# Mutating a nanobody against a Sphingomonadales response regulator domain

The target was a response regulatory domain-containing protein from Sphingomonadales, and the sequence used may be just one domain of it.

Target sequence: MYLVEDDEAVARSLMVLLQMRDLKVDHFASADAFLRRRPQLPRGCVLLDVCLPGMDGLSALRELRRQSCDWPVIMMTGHAEFDLEVDAKRLGATKILEKPFAPDVLFAELDEVLGLVVA

Starting binder, a nanobody (VHH) of 117 residues: QVQLQESGGGLVQAGGSLRLSCKASGIIVSENLMTWYRQAPGKERELVALILNTGFTNTVDSVKGRFTISRDNVQNTVYLEMNNLKPEDTAVYYCNAFVYKTLDDYWGQGTQVTVSS

Backbone model:
């Protein structure tokens, strides 16, 4: 799976949590870095922060869907706004998690998403 | 200056129990990401357990139900309680602290755990 997060402290905590679940995680510090590599990457779930320097997470999701990429996307936001939720759902985000979220909530969403992706 | 000191390792028979301690100075264990790793001879260092600054704990599947991570904020110490030990648990166990504010990692020198069959 893929993690797009610019905050190194948040990224480190998420990487260790995901590794506890035996998930192989590739981390990208920006949406631009992820989008440049995406065509060569195998299908996977994307854990995508909304607040990113440069291209933000919603713009990255829009670009993924413009490229006809239907990978599962879980958005993370520190500011859950109604307009953001509407736009993310219209672009096919699988879930939006408001930070800080409990690790068990993240694991439950990943279990559901990875079961669908693997199956 | 940050220092982590592991203790509590030793030789124990299969099925036995040990409690490892990681006493920290220069950081506060309840404010940072604390993790136990282990490294068996000829193998890569691997995750064992973590405790987040929020108090959330988790362990890898191979030790689930046998190992418990905890902390004592007064003693500034993290523990790994290891029960029903198996020869496969033989390794050097390392405490790690990841300090959120500085993004630095700190490691202890490790404590040997040897489980005889």
């Amino acid at each position: 799976m893929y993690l797009v997060e610019d905050d190194e402290a948040v990224a480190r905590s998420l990487m260790v949590l995901l590794q506890m679940r035996d998930l192989k995680v590739d981390h990208f510090a920006s949406a631009d870095a992820f989008l440049r590599r995406r065509p060569q990457l195998p299908r996977g779930c994307v854990l995508l922060d909304v607040c990113l320097p440069g291209m933000d997470g919603l713009s990255a999701l829009r670009e993924l869907r413009r490229q006809s990429c239907d990978w599962p996307v879980i958005m993370m936001t520190g500011h859950a706004e109604f307009d953001l939720e509407v736009d993310a759902k219209r672009l096919g985000a699988t879930k939006i998690l408001e930070k800080p979220f409990a690790p068990d909530v993240l694991f439950a969403e990943l279990d559901e998403v990875l079961g669908l992706v693997v199956a | 200056q940050v220092q982590l000191q592991e203790s509590g390792g030793g030789l124990v028979q299969a099925g036995g129990s040990l409690r490892l301690s990681c006493k920290a100075s220069g950081i506060i264990v309840s404010e940072n990401l604390m993790t136990w790793y282990r490294q068996a001879p000829g193998k890569e260092r691997e995750l064992v357990a973590l405790i987040l600054n929020t108090g959330f704990t988790n362990t890898v599947d191979s030790v689930k139900g046998r190992f418990t991570i905890s902390r004592d904020n007064v003693q500034n110490t993290v523990y790994l309680e290891m029960n029903n030990l198996k020869p496969e648990d033989t390794a050097v166990y390392y405490c790690n602290a990841f300090v959120y504010k500085t993004l630095d990692d700190y490691w202890g020198q490790g404590t040997q755990v040897t489980v005889s069959s």

The site of interest was a helical surface of the target. One stretch supplied Glu8, Ala9, Arg12, Ser13, Val16, Leu17, Gln19 and Met20, and another supplied Pro103 and Phe107. Residues were numbered sequentially along each chain, without an antibody numbering scheme.

All structures and binding effects came from a computer model's assessment of the interface, and none was measured. Each step was compared with the working design, meaning the best one up to that point. Initially this was the starting nanobody, which the model could not place on the target with confidence.

## Step 1: Phe98Gln

Replacing the binder's Phe98, in CDR3, with glutamine lowered predicted affinity. The mutation exchanged an aromatic ring for a flexible polar amide. Neither version had a reliable pose, so no particular contact could account for the decline, and Phe98 stayed.

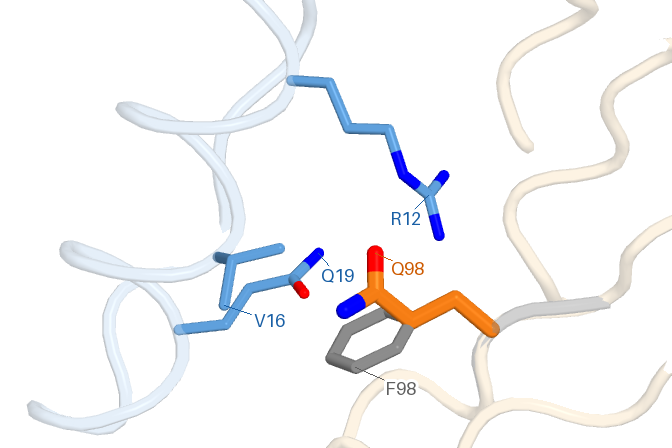
Phe98Gln near target Arg12, Val16 and Gln19, with the old binder laid onto the new pose, the old side chain gray, the new one orange and target residues blue. These views use one predicted model apiece and draw its polar contacts as dashes; some don't hold up in repeat predictions, and the text doesn't count them.

## Step 2: Phe56Ile and Asn58Tyr

The CDR2 pair Phe56Ile and Asn58Tyr also gave a lower predicted affinity. One mutation swapped a ring for a branched aliphatic group, while the other put a large ring in place of a small amide. The pose remained uncertain and their effects could not be separated. Both were discarded.

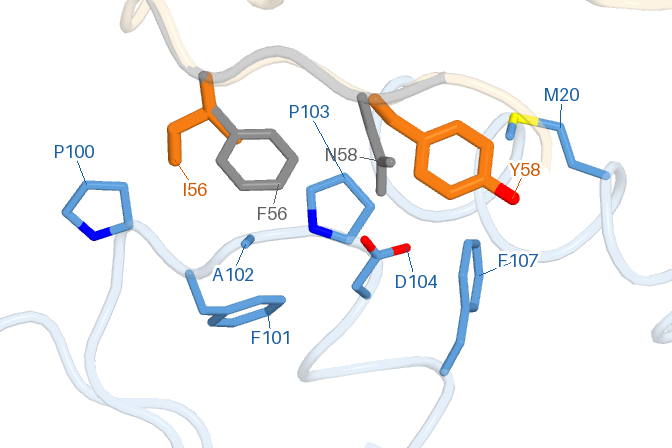
Phe56Ile and Asn58Tyr, with the old binder laid onto the new pose, among target residues including Met20, Pro103 and Phe107.

## Step 3: Phe56Arg

With arginine in place of the binder's Phe56, predicted affinity was lower than for the starting design. This long, positively charged side chain brought no dependable placement on the target, which left no contacts to interpret. The mutation was dropped.

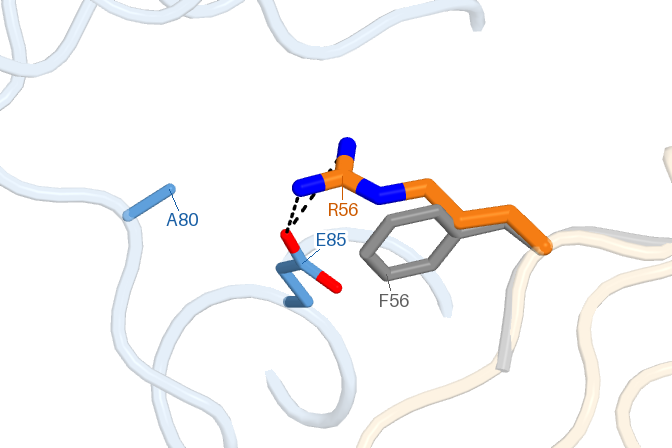
Phe56Arg near target Ala80 and Glu85, with the old binder laid onto the new pose.

## Step 4: Phe56Asp

Phe56Asp tested the opposite charge, and predicted affinity again fell. Since both charges had fared worse than phenylalanine, the position may have been a poor home for a charged group, although the unsettled poses offered no structural support for that idea. The starting nanobody remained the working design.

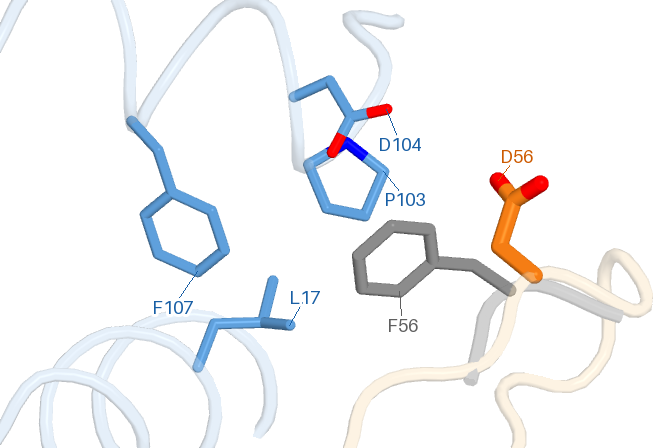
Phe56Asp with target Leu17, Pro103, Asp104 and Phe107.

## Step 5: Leu50Val and Phe56Ser

Together, Leu50Val and Phe56Ser in CDR2 raised predicted affinity. The model now placed the nanobody confidently, with Val50 resting against the target's Val16 and Met20, and Ser56 against the target's Pro103.

Both mutations removed bulk, which may have let CDR2 approach the helices more closely, and valine was a natural match for two nonpolar neighbours. Neither could be credited alone. Both entered the working design.

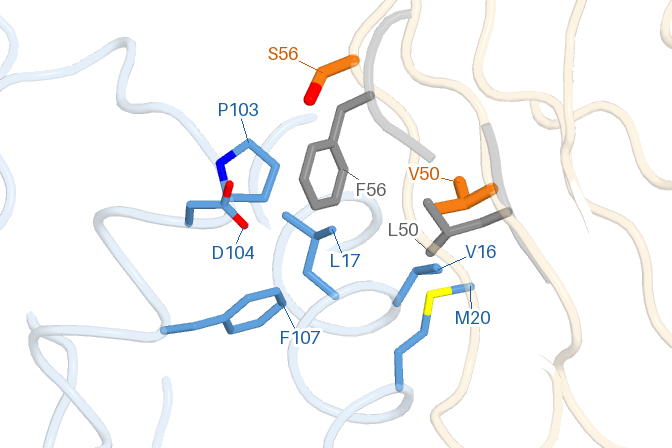
Leu50Val and Phe56Ser with target Val16, Leu17, Met20, Pro103, Asp104 and Phe107.

## Step 6: Phe98Ser

Predicted affinity was far lower after Phe98Ser. In the working design, the binder's Phe98 lay against the target's Ala9 and Arg12, whereas the serine variant could no longer be placed reliably. An aromatic face can cover an arginine's carbon chain or interact with its charged end, and serine was probably too small and polar to substitute. Phe98 was retained.

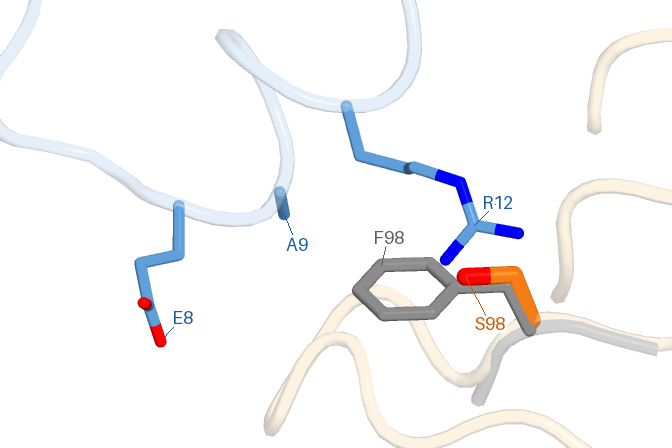
Phe98Ser laid onto the earlier design's pose, beside target Glu8, Ala9 and Arg12.

## Step 7: Phe98Ile

Phe98Ile likewise made predicted affinity much lower. Isoleucine preserved the nonpolar character of the residue facing target Ala9 and Arg12, yet the pose became uncertain again. With glutamine, serine and isoleucine all having done worse, the position seemed to need the reach or flat shape of the ring, beyond simple hydrophobicity. The working design was unchanged.

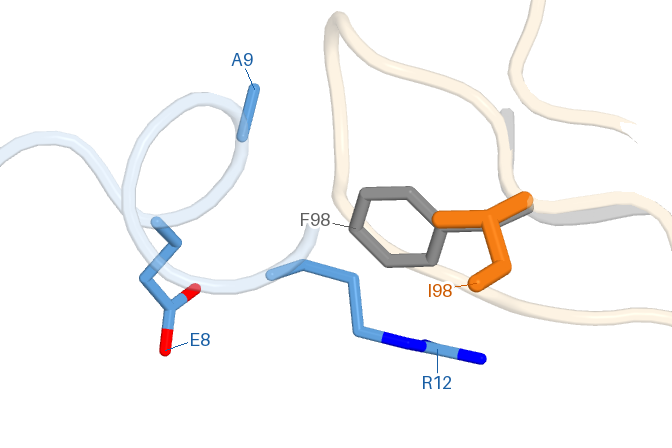
Phe98Ile laid onto the earlier design's pose, beside target Glu8, Ala9 and Arg12.

## Step 8: Leu33Asp and Ser56Ala

Combining Leu33Asp in CDR1 with Ser56Ala in CDR2 sharply lowered predicted affinity. The binder's Leu33 had grazed target Arg12, Ser13 and Val16, and Ser56 had met target Pro103. The variant had no trustworthy pose.

Aspartate might have paired with Arg12, but moving a charge out of water and next to a valine is costly. That made Leu33Asp the likelier cause, though the pair did not isolate it. Neither mutation was kept.

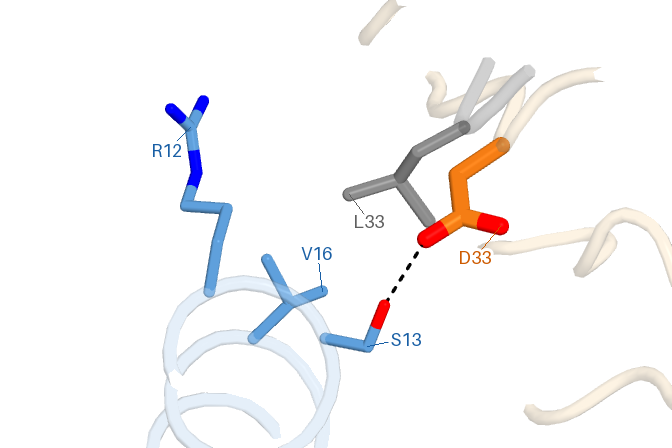
Leu33Asp with target Arg12, Ser13 and Val16.

## Step 9: Leu103Arg

A large drop in predicted affinity followed Leu103Arg in CDR3. The binder's Leu103 had leaned on the target's Glu8, so an arginine could in principle have formed a salt bridge, but the model lost confidence in the pose. Leucine may have been covering the nonpolar stem of the glutamate, and an added positive charge may have been unwelcome near target Arg12. Leucine stayed.

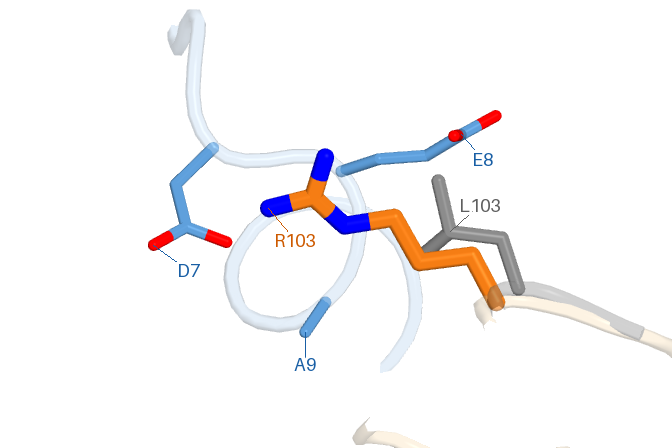
Leu103Arg with target Asp7, Glu8 and Ala9.

## Step 10: Leu33Gly and Asn96Thr

The variant carrying Leu33Gly in CDR1 and Asn96Thr in CDR3 had a far lower predicted affinity and was rejected. Both original residues had made only light contact, Leu33 with target Arg12, Ser13 and Val16, and Asn96 with Arg12. Even so, no reliable pose survived. Glycine may have left a cavity or loosened the backbone, but the threonine could also have contributed.

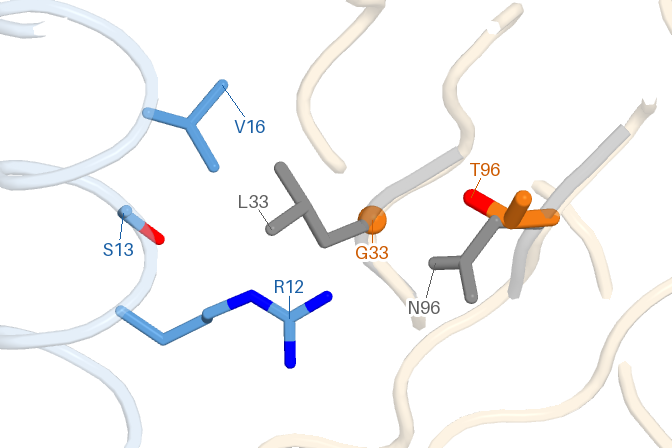
Leu33Gly and Asn96Thr laid onto the earlier design's pose, near target Arg12, Ser13 and Val16.

## Step 11: Asn58Ala

Predicted affinity was higher with Asn58Ala in CDR2. The binder's residue sat against the target's Phe107 both before and after, so the partner was unchanged. A methyl group plausibly suited that ring better than an amide, which gives up hydrogen bonds to water when buried. The tyrosine in step 2, although not tested alone, was consistent with limited room here. Ala58 joined the working design.

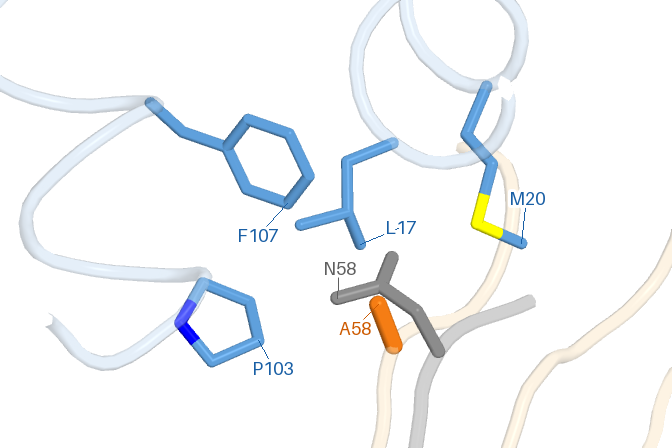
Asn58Ala with target Leu17, Met20, Pro103 and Phe107.

## Step 12: Ser56Gly

Ser56Gly raised predicted affinity further and was carried forward. Serine had pressed against the target's Pro103, whereas glycine only brushed it, so added contact did not explain the gain. Glycine can adopt backbone angles that strain other residues, and it may have eased the CDR2 turn or relieved crowding. Either reading fitted the poorer results with larger side chains at this position.

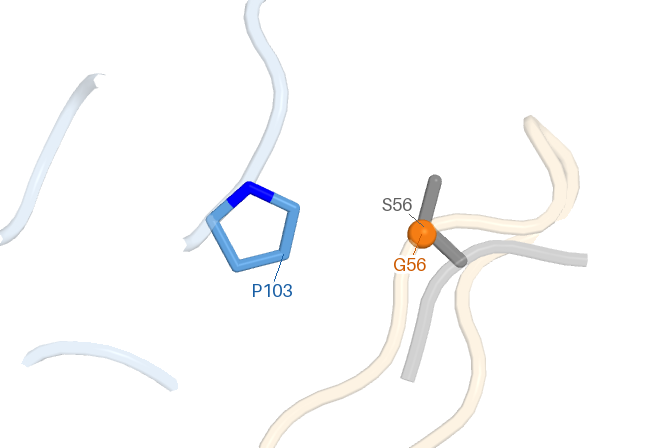
Ser56Gly beside target Pro103.

## Step 13: Thr54Asp

Introducing Thr54Asp into CDR2 led to a lower predicted affinity. Threonine and aspartate each made only glancing contact with the target's Pro100, so the contacts did not explain the difference. One possibility was that the new charge had no partner to compensate for it. Thr54 was kept.

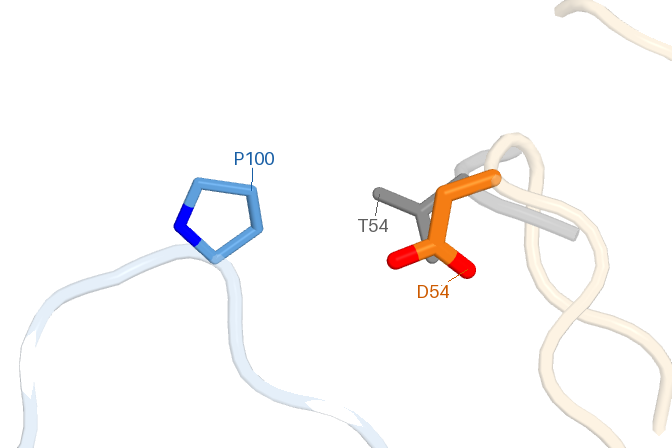
Thr54Asp beside target Pro100.

## Step 14: Thr57Met

Thr57Met, also in CDR2, left predicted affinity essentially unchanged. The longer methionine skimmed the target's Pro103 just as threonine had, which suggested that its extra nonpolar surface found little to cover. The working design kept threonine.

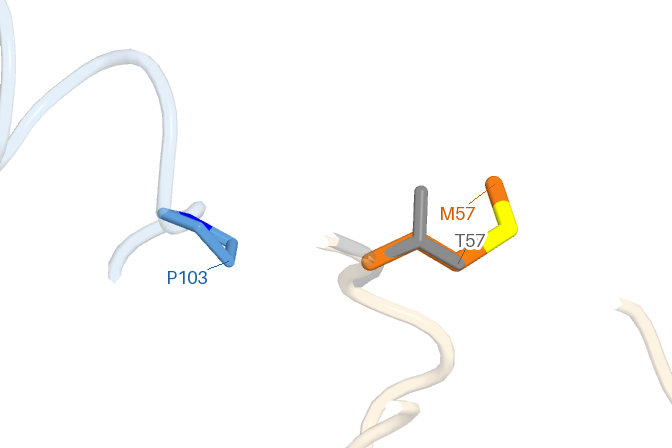
Thr57Met beside target Pro103.

## Step 15: Tyr100Phe

Removing a hydroxyl from CDR3 through Tyr100Phe gave a higher predicted affinity. The binder's Tyr100 had lain against target Ala9 and formed a hydrogen bond with target Ser13. Phenylalanine kept the Ala9 contact but gave up the bond.

Nearby contacts shifted too. The binder's Leu33 now packed against target Arg12 and Ser13, while its Phe98 and Leu103 no longer packed against Ala9. Losing the hydroxyl may have allowed a better overall fit, and a hydrogen bond can be worth little when water would satisfy both partners equally well. Phe100 was adopted.

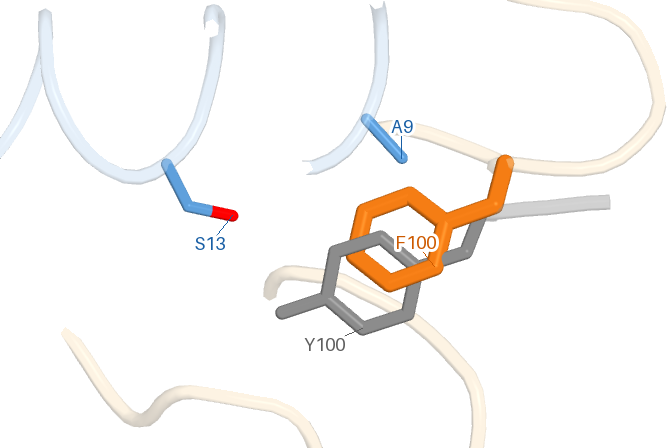
Tyr100Phe with target Ala9 and Ser13.

## Step 16: Val50Leu and Leu103Phe

Predicted affinity fell steeply when Val50Leu in CDR2 was paired with Leu103Phe in CDR3. Val50 had fitted against target Val16 and Met20, and Leu103 against target Glu8, but the variant could not be positioned with confidence. Both replacements were larger, so crowding at either place was plausible. Their effects were not separated, and both were discarded.

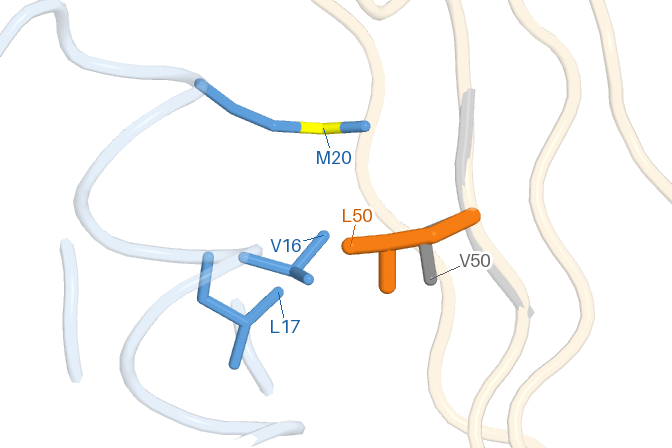
Val50Leu laid onto the earlier design's pose, near target Val16, Leu17 and Met20.

## The final design

The best design overall came from step 15 and carried Leu50Val, Phe56Gly, Asn58Ala and Tyr100Phe. Its predicted affinity was far higher than that of the starting nanobody, and its interface was modelled with confidence.

Final sequence: QVQLQESGGGLVQAGGSLRLSCKASGIIVSENLMTWYRQAPGKERELVAVILNTGGTATVDSVKGRFTISRDNVQNTVYLEMNNLKPEDTAVYYCNAFVFKTLDDYWGQGTQVTVSS

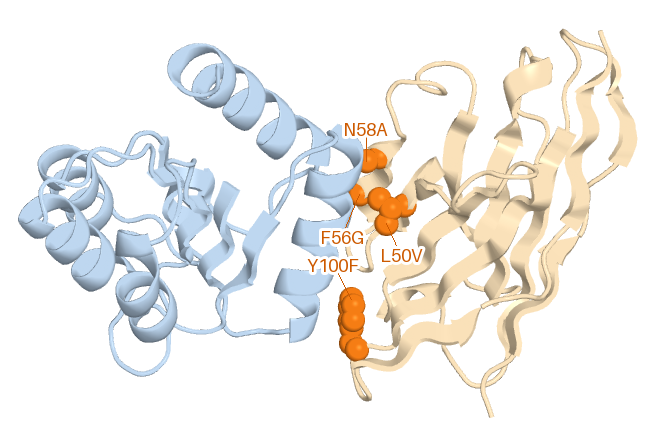
The whole final complex, with the target pale blue, the binder pale orange and the side chains that differ from the start as orange spheres.

## What the predictions favored on this target

The predictions favored a mostly nonpolar binding face. Around target Glu8, Ala9, Arg12 and Ser13, the binder's Phe98 and Leu33 covered Arg12, Leu33 also met Ser13, Phe100 lay on Ala9, and Leu103 rested on Glu8. Position 98 appeared to need its aromatic ring, position 100 did better with a ring lacking a hydroxyl, and leucine remained the preferred residue at 33 and 103. The binder's Asp105 added a salt bridge to Arg12, although it was never varied.

Across target Val16, Met20, Pro103 and Phe107, the predictions favored compact CDR2 residues: valine at 50 against Val16 and Met20, alanine at 58 against Phe107, and glycine at 56 beside Pro103. The evidence for valine came only from paired mutations. Untested binder residues completed this surface, with Leu52 on target Pro103, framework Leu47 on Gln19 and Met20, and framework Val60 on Met20.

The changes to avoid were removing the ring at binder position 98 and introducing the charges tried at 54, 56 and 103. Paired mutations also argued, less directly, against replacing Leu33 with aspartate or glycine and against adding bulk at 50, 58 or 103. Overall, the predictions favored a close nonpolar fit to the helices over additional polar groups.